The target is a bacterial amidohydrolase-related domain-containing protein. Its site is a mostly helical surface where alanines, prolines and leucines lie among polar and charged side chains.

Target sequence: MRIDAHHHLWDLSAVDYPWLMERGARRFFGDPTPIQRDYLIEEFRAEAAAQGFAGSVHIQVGAADGWAEARWVQGVADANPDCPLAQVVFCDLTSDGLSAQLDRFQTLASVRGVRQILGRAPGEDAVTGTNALLADPRFLAGVQEAGRRGLSFDLQLIPELMARTARVLQEAPGTQVALCHAGSPHDRSADGLARWAEQLKALSALPHVTCKLSGLGMFQHDWTQQDFAPIVATCLEQFGPERCMFGSNFPVDSLYSDYAALARAMRELVPQAAHQLVFGGTAQGFYRLI

Starting minibinder, 87 residues: MSKKELEKEAMKKLFKLMNEFLWKFIYKFGGEVNPEADKLYDMLGELYKLEGKDFEEFMKLYDEFMEFYDELMEEMEEEKRKRKRRR

Folding the sequences together gives this model.
């Protein structure tokens, strides 16, 4: 089964998304205006199914209320039983109420993991302050608790945090970690990619970390296939196909990519021998889809 | 301010300082691990453990953090000026 391991859906009348409803919002990936509209399962499936993707993983995307988002996504899963759909939800891993939050999320059959973003990009991180979560001992404890419950942790950060994050996550070997967006190689210069590749070794050395080949257009809007080649090759070399999985990051990546063109580029960049794992098998095992 | 409010304001300030440190220096110098930066992370972690449990020890460690942070920022600003002159 082919699986898109990283996408979003949103109904702006059903769930409050401040960044999608606010005019003039600026995001690290650019101007969100073209996607400040409903993005529903039918539109997503039309594009994903055309590329052979039968299942997918929804990732939390900045709802004002993470529980409201998770319930809505569960409703989408219930209404579309022919489209296997898992979800990764927002949870404040540093909250005193973490246990109760996780109890509640786990009443939803589609929930497979949690994400609390550590880093997005220069600029936004200076405003959010989320990089400092790495110092909070409750963050590590929360990641460990998710793992004890059989929940994964989706890791989104920047290359500059990888070494410190790897030291923290080596203390959570019982929690499966999915590295979003290849660790956000935001500096696409040759020197930037060299630094990213070196920092990535800290995370790839951890056997419980799996890499998502996703969201690469967020940092290079005019991308061509060859621009992604060194990133994909590095991830496959460091993690192996058993620890790499494709994600479209739609609709965010739709600002800079056509779904079919993105999927074609990734199929051409990933060696044929790795396609079964990278485009399905790895994600199916990681998120326990079906 | 109550003890609880003082601890909360201290942690809020330390979050902001730690984020500024990460952004200003780690990113600018290619993400190299700095043992003094790791010490800042460790002290912040100990402050989280003391918050709400031992106010006197919390404030003592908070003052130590601030002294070390200021010393580290001064040293790193001096190293930055040396690198700029060498170029």
């Amino acid at each position: 089964m082919r699986i898109d391991a990283h996408h979003h859906l949103w109904d702006l009348s059903a769930v409050d998304y401040p960044w999608l409803m606010e005019r003039g919002a600026r995001r690290f990936f650019g101007d969100p205006t073209p996607i400040q509209r409903d993005y529903l399962i039918e539109e997503f499936r039309a594009e994903a199914a055309a590329q052979g993707f039968a299942g997918s993983v929804h990732i939390q995307v900045g709802a004002a209320d993470g529980w409201a988002e998770a319930r809505w996504v569960q409703g989408v899963a219930d209404a579309n039983p022919d489209c296997p759909l898992a979800q990764v939800v927002f949870c404040d891993l540093t909250s005193d109420g973490l246990s109760a939050q996780l109890d509640r999320f786990q009443t939803l059959a589609s929930v497979r993991g949690v994400r609390q973003i550590l880093g997005r990009a220069p600029g936004e991180d200076a405003v959010t302050g989320t990089n400092a979560l790495l110092a909070d001992p409750r963050f590590l404890a929360g990641v460990q608790e998710a793992g004890r419950r059989g929940l994964s942790f989706d890791l989104q950060l920047i290359p500059e945090l990888m070494a410190r994050t790897a030291r923290v996550l080596q203390e959570a070997p019982g929690t499966q970690v999915a590295l979003c967006h290849a660790g956000s190689p935001h500096d696409r210069s040759a020197d930037g990619l060299a630094r990213w590749a070196e920092q990535l070794k800290a995370l790839s050395a951890l056997p419980h970390v799996t890499c998502k080949l996703s969201g690469l257009g967020m940092f290079q809007h005019d991308w061509t296939q060859q621009d992604f080649a060194p990133i994909v090759a590095t991830c496959l070399e460091q993690f192996g196909p058993e620890r790499c999985m494709f994600g479209s990051n739609f609709p965010v990546d739709s600002l800079y990519s056509d779904y079919a063109a993105l999927a074609r580029a990734m199929r051409e960049l990933v060696p044929q021998a790795a396609h079964q794992l990278v485009f399905g098998g790895t994600a199916q095992g990681f998120y326990r889809l079906i | 301010m109550s003890k609880k409010e003082l601890e909360k304001e201290a942690m809020k300030k330390l979050f902001k300082l730690m984020n500024e440190f990460l952004w200003k220096f780690i990113y600018k110098f290619g993400g190299e691990v700095n043992p003094e930066a790791d010490k800042l992370y460790d002290m912040l972690g100990e402050l989280y453990k003391l918050e709400g449990k031992d106010f006197e020890e919390f404030m003592k460690l908070y003052d130590e953090f601030m002294e070390f942070y200021d010393e580290l920022m001064e040293e790193m600003e001096e190293e930055k000026r040396k690198r700029k002159r060498r170029r």

All structures and binding changes here were computed, and none was measured in an experiment. Substitutions were made in the binder; residues numbered above 87 belong to the target.

Trial 1 applied Leu22→Tyr/Leu44→Arg to the starting design. Leu22, in helix 1, lay against the target's Asn131 and Leu161, and Leu44, in helix 2, against Ala135. Under this pair, predicted affinity went down. No reliable pose emerged, but a bulkier ring or a charge may have fitted poorly where a leucine had sat.

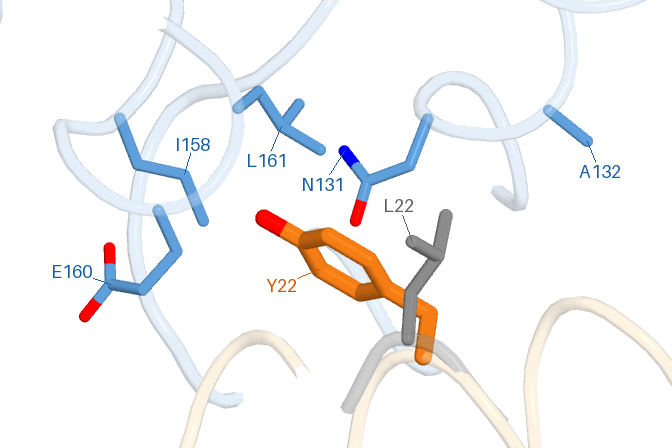
Leu22→Tyr overlaid on the earlier pose near Asn131 and Leu161, with the old side chain gray, the new one orange and target residues blue. Only one of the repeated predictions is pictured each time, with dashes for its possible hydrogen bonds; some don't hold up in repeat predictions, and the text doesn't count them.

Trial 2 was Asn19→His/Tyr27→Glu/Gly45→Met. In helix 1, Asn19 hydrogen-bonded to the Ala126 backbone and Tyr27 touched Pro122 and Glu160; Gly45, in helix 2, grazed Ala135 and Pro137. The variant's modeled affinity sank below the running best. Its placement was uncertain, though repulsion between Glu27 and Glu160 was one plausible cause.

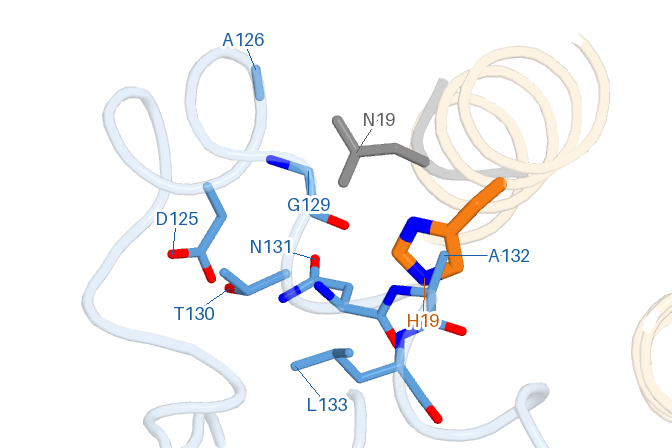
Asn19→His overlaid on the earlier pose, near target Ala126, Gly129 and Asn131.

Trial 3 made Trp23→Tyr/Tyr41→Leu/Tyr48→Gly. Trp23, in helix 1, rested on Ala126. Along helix 2, Tyr41 covered Leu134, Ala135 and Arg164, and Tyr48 covered Ala135, Asp136 and Pro137. For this set, computed binding was lower. There was no dependable pose, but shrinking these aromatic residues probably cost packing.

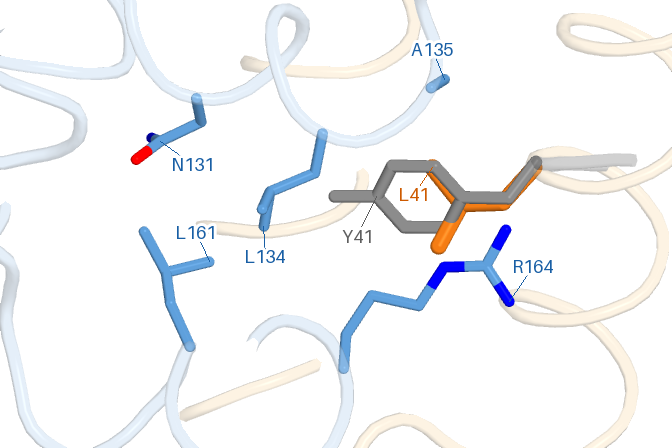
Tyr41→Leu beside target Leu134, Ala135 and Arg164.

Trial 4 combined Pro35→Glu/Tyr48→Phe/Glu79→Lys. Only Tyr48 had steady target contacts, from Ala135 to Pro137. Under these substitutions, predicted affinity went up sharply, making this the running best. Phe48 kept the same partners, suggesting that the hydroxyl was dispensable, while Glu35 and Lys79 formed no lasting contacts. The contacts did not explain the gain; removing a proline may have steadied helix 2.

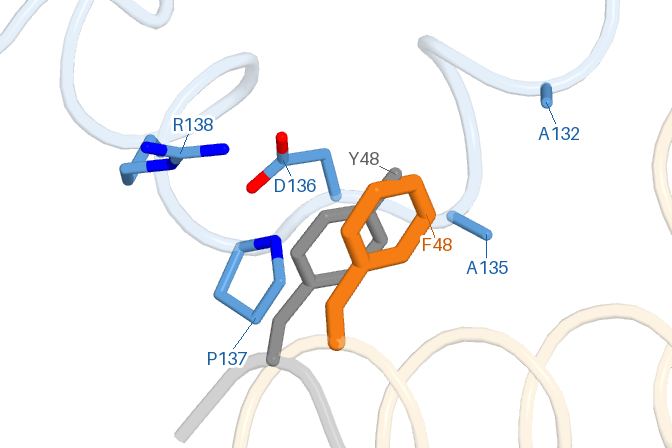
Tyr48→Phe beside target Ala135, Asp136 and Pro137.

Trial 5 introduced Leu22→Phe/Gly30→Asp. Leu22 touched Asn131 and Leu161, and Gly30, in a loop, had no regular partner. The variant's expected affinity fell below the running best. Phe22 met Ile158, Glu160 and Leu161, and Asp30 brushed Arg195. Elsewhere Trp23 gained Asp125, but Ile26 left Glu160, Tyr41 lost its hydrogen bond to the Asn131 backbone, and Asp42 lost its salt bridge to Arg164. The larger ring may have shifted the binder.

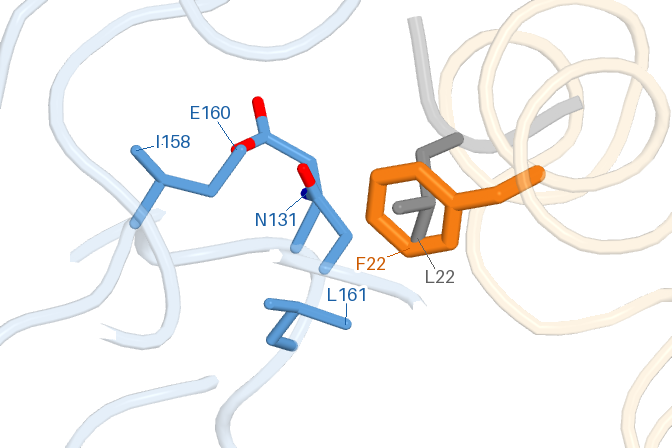
Leu22→Phe beside target Ile158, Glu160 and Leu161.

Trial 6 was Asn19→Leu/Asn34→Leu/Tyr41→Ile. In the running best, Asn19 and Tyr41 hydrogen-bonded to the backbones of Pro122 and Asn131, respectively; Asn34 had no stable contact. For this combination, predicted binding was much lower. The complex could not be modeled reliably, but aliphatic side chains could have made neither bond.

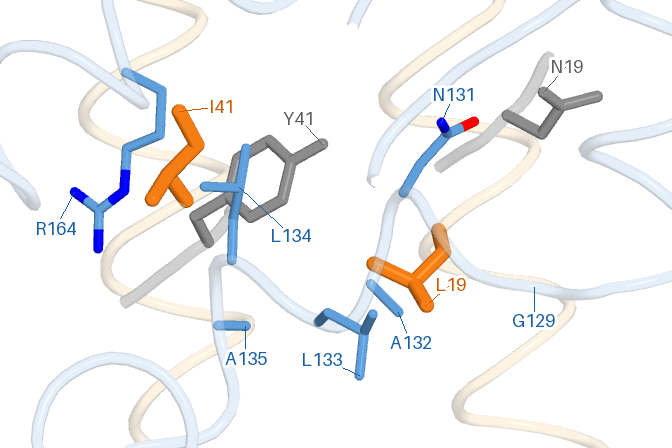
Tyr41→Ile and Asn19→Leu overlaid on the earlier pose, near target Asn131, Ala135 and Arg164.

Trial 7 made Phe15→Asn/Asp38→Leu/Tyr41→Phe. Phe15, in helix 1, lay on Ala132; Asp38, in helix 2, formed salt bridges with Arg164 and Arg167; and Tyr41 bonded to the Asn131 backbone. Under these changes, computed affinity went down steeply. No trustworthy pose resulted, although losing the carboxylate and the hydroxyl were likely costs.

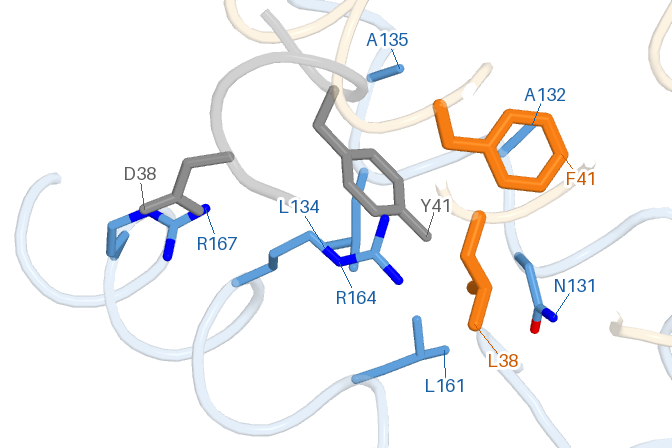
Tyr41→Phe and Asp38→Leu beside target Asn131, Arg164 and Arg167.

Trial 8 combined Asn34→Ile/Phe48→Ile/Phe65→Tyr. Phe48 spanned Ala135 to Pro137, while Asn34 in helix 2 and Phe65 in helix 3 lacked steady target contacts. The variant's modeled affinity rose above the running best, which it replaced. Ile34 reached Ala163, Ile48 kept Ala135 and Asp136, and Tyr65 stayed out of the interface. Asn19 and Tyr41 now bonded to the Asn131 side chain, and Trp23 added Asp125. The nonpolar contact at position 34 may have helped, though its effect was not isolated.

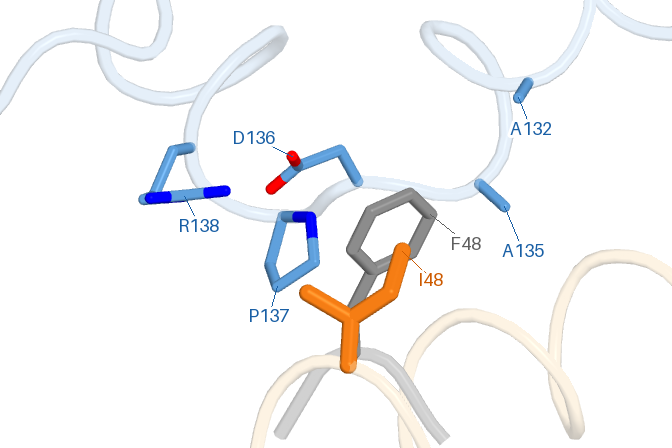
Phe48→Ile beside target Ala135, Asp136 and Pro137.

Trial 9 introduced Ile48→Arg/Lys49→Arg. Ile48 touched Ala135 and Asp136, and its neighbor Lys49 touched Pro137. For this pair, predicted binding was about steady, and the running best was retained. Arg48 met Asp136 and Pro137 without a salt bridge, and Arg49 stayed on Pro137. Leu22 lost Leu161 and Trp23 lost Asp125, apparently at little net cost.

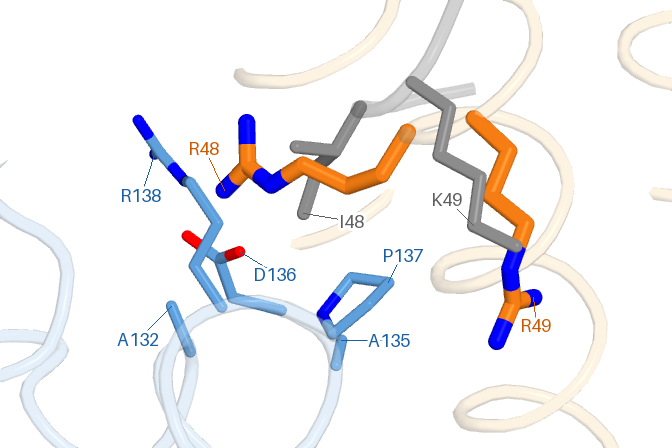
Ile48→Arg and Lys49→Arg beside target Asp136 and Pro137.

Trial 10 was Gly30→Ala/Asp42→Leu/Lys49→Ala. Gly30 skimmed Gln199, Asp42 in helix 2 paired with Arg164, and Lys49 leaned on Pro137. Under this set, expected affinity dropped greatly. The binding geometry was unresolved, but removing an acid that faced an arginine probably contributed.

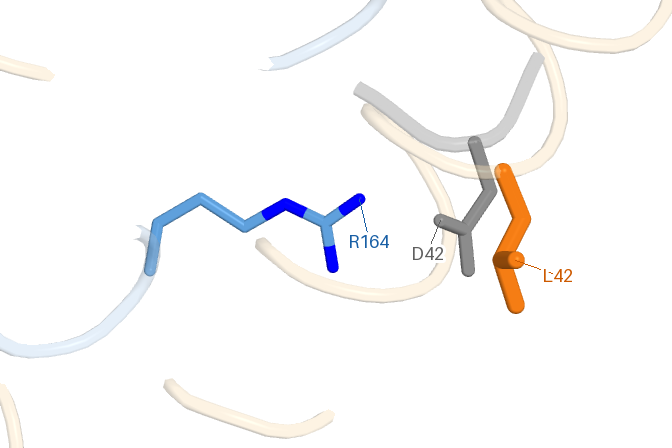
Asp42→Leu beside target Arg164.

Trial 11 made Trp23→Tyr/Glu35→Tyr/Lys49→Ala. Trp23 spread over Pro122, Asp125, Ala126 and Ile158, Lys49 touched Pro137, and Glu35 had no regular partner. The variant's computed affinity sank below the running best. Tyr23 held only Pro122 and Ala126, neither Tyr35 nor Ala49 engaged the target, and Leu22 lost Leu161. The smaller side chains at 23 and 49 likely buried less surface.

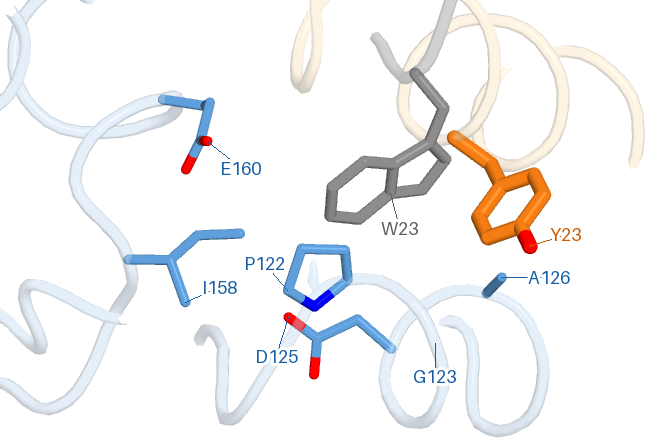
Trp23→Tyr beside target Pro122, Asp125, Ala126 and Ile158.

Trial 12 combined Phe15→Leu/Ile48→Phe. Phe15 rested on Ala132, and Ile48 on Ala135 and Asp136. For this pair, predicted binding was much higher, and the variant became the running best. Leu15 withdrew from the target, while Phe48 covered Ala132 along with Ala135 and Asp136. Asn19 gained Ala132 and a hydrogen bond to the Gly129 backbone, and Trp23 reached Asn131, although Leu22 lost Leu161 and Tyr27 lost His186. Trimming position 15 may have made room for Phe48 and Asn19 around Ala132.

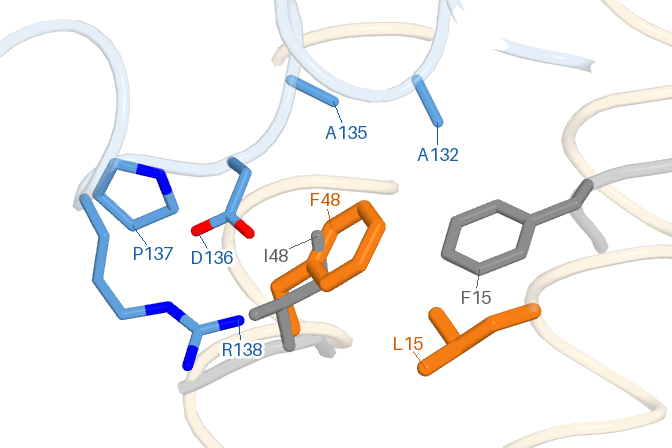
Ile48→Phe and Phe15→Leu beside target Ala132, Ala135 and Asp136.

Trial 13 introduced Ala10→Ile/Tyr41→Phe. Ala10, in helix 1, lay outside the interface; Tyr41 bonded to Asn131 and touched Leu134, Ala135 and Arg164. Under these substitutions, modeled affinity went down sharply. Ile10 found no target partner, and Phe41 kept only Ala135 and Arg164. Asn19 also lost its bond to Gly129, Asp38 its packing against Arg167, and Phe48 its contact with Ala132. The missing hydroxyl was the likeliest cause, though Ile10 could not be excluded.

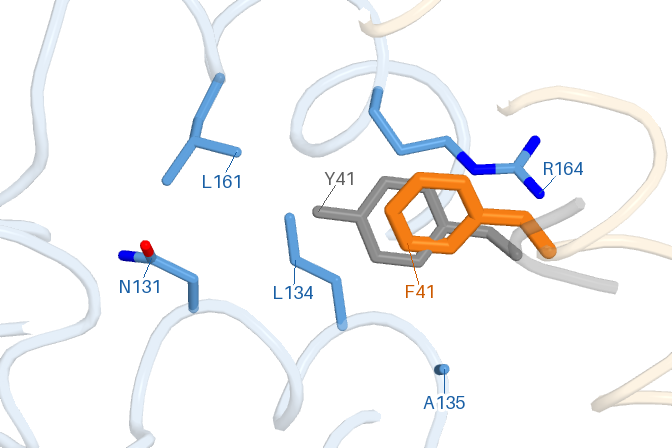
Tyr41→Phe beside target Asn131, Leu134, Ala135 and Arg164.

Trial 14 was Asn19→Gly/Leu44→Lys/Phe48→Asn. Asn19 bonded to Gly129 and Asn131, Leu44 touched Ala135, and Phe48 covered Ala132, Ala135 and Asp136. The variant's predicted affinity fell far below the running best. No clear pose was obtained; presumably glycine gave up the hydrogen bonds and polar side chains suited the alanines poorly.

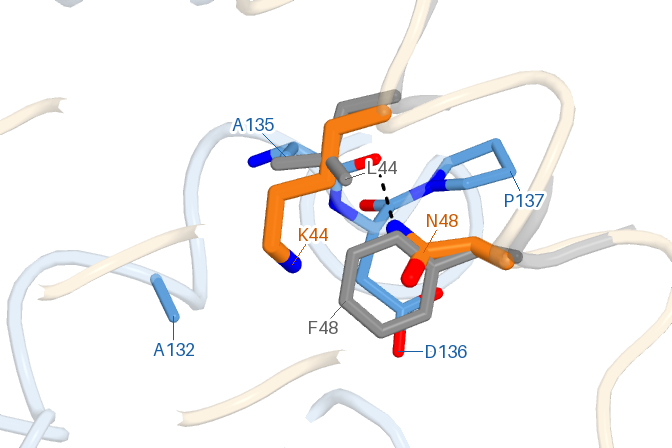
Phe48→Asn and Leu44→Lys beside target Ala132, Ala135 and Asp136.

The best design overall came from trial 12. It carried Phe15→Leu/Asn34→Ile/Pro35→Glu/Tyr48→Phe/Phe65→Tyr/Glu79→Lys, had a confidently modeled interface, and was predicted to bind far better than the start.

Final sequence: MSKKELEKEAMKKLLKLMNEFLWKFIYKFGGEVIEEADKLYDMLGELFKLEGKDFEEFMKLYDEYMEFYDELMEEMEEKKRKRKRRR

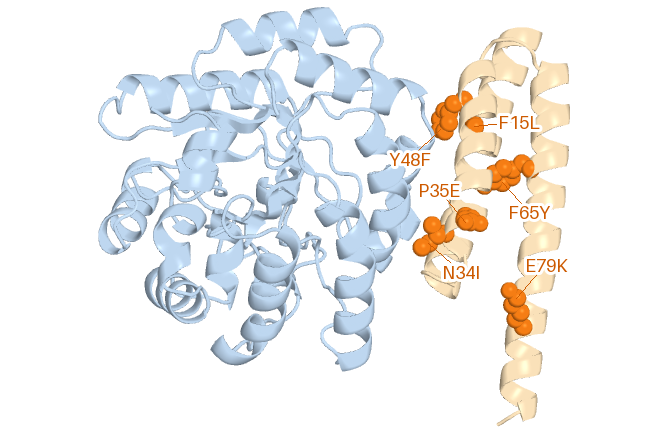
The final complex, with the target pale blue, the binder pale orange and side chains that differ from the start as orange spheres.

The predictions favored an interface carried by binder helices 1 and 2, with Asn19 and Tyr41 hydrogen-bonding to the target's Asn131, and acids at 38 and 42 facing Arg164 and Arg167. Around these they favored largely nonpolar packing: a broad Trp23 between Pro122 and Leu161, Tyr27 on Pro122 and Glu160, Ile34 on Ala163, and Leu44 and Phe48 on Ala135, with Phe48 accompanied by the smaller Leu15. They disfavored variants that replaced Asn19 or Tyr41, removed either acid, shrank Trp23, or placed an aromatic ring at 22 or a positive charge at 44. Because every trial combined substitutions, these preferences for individual positions remain inferences.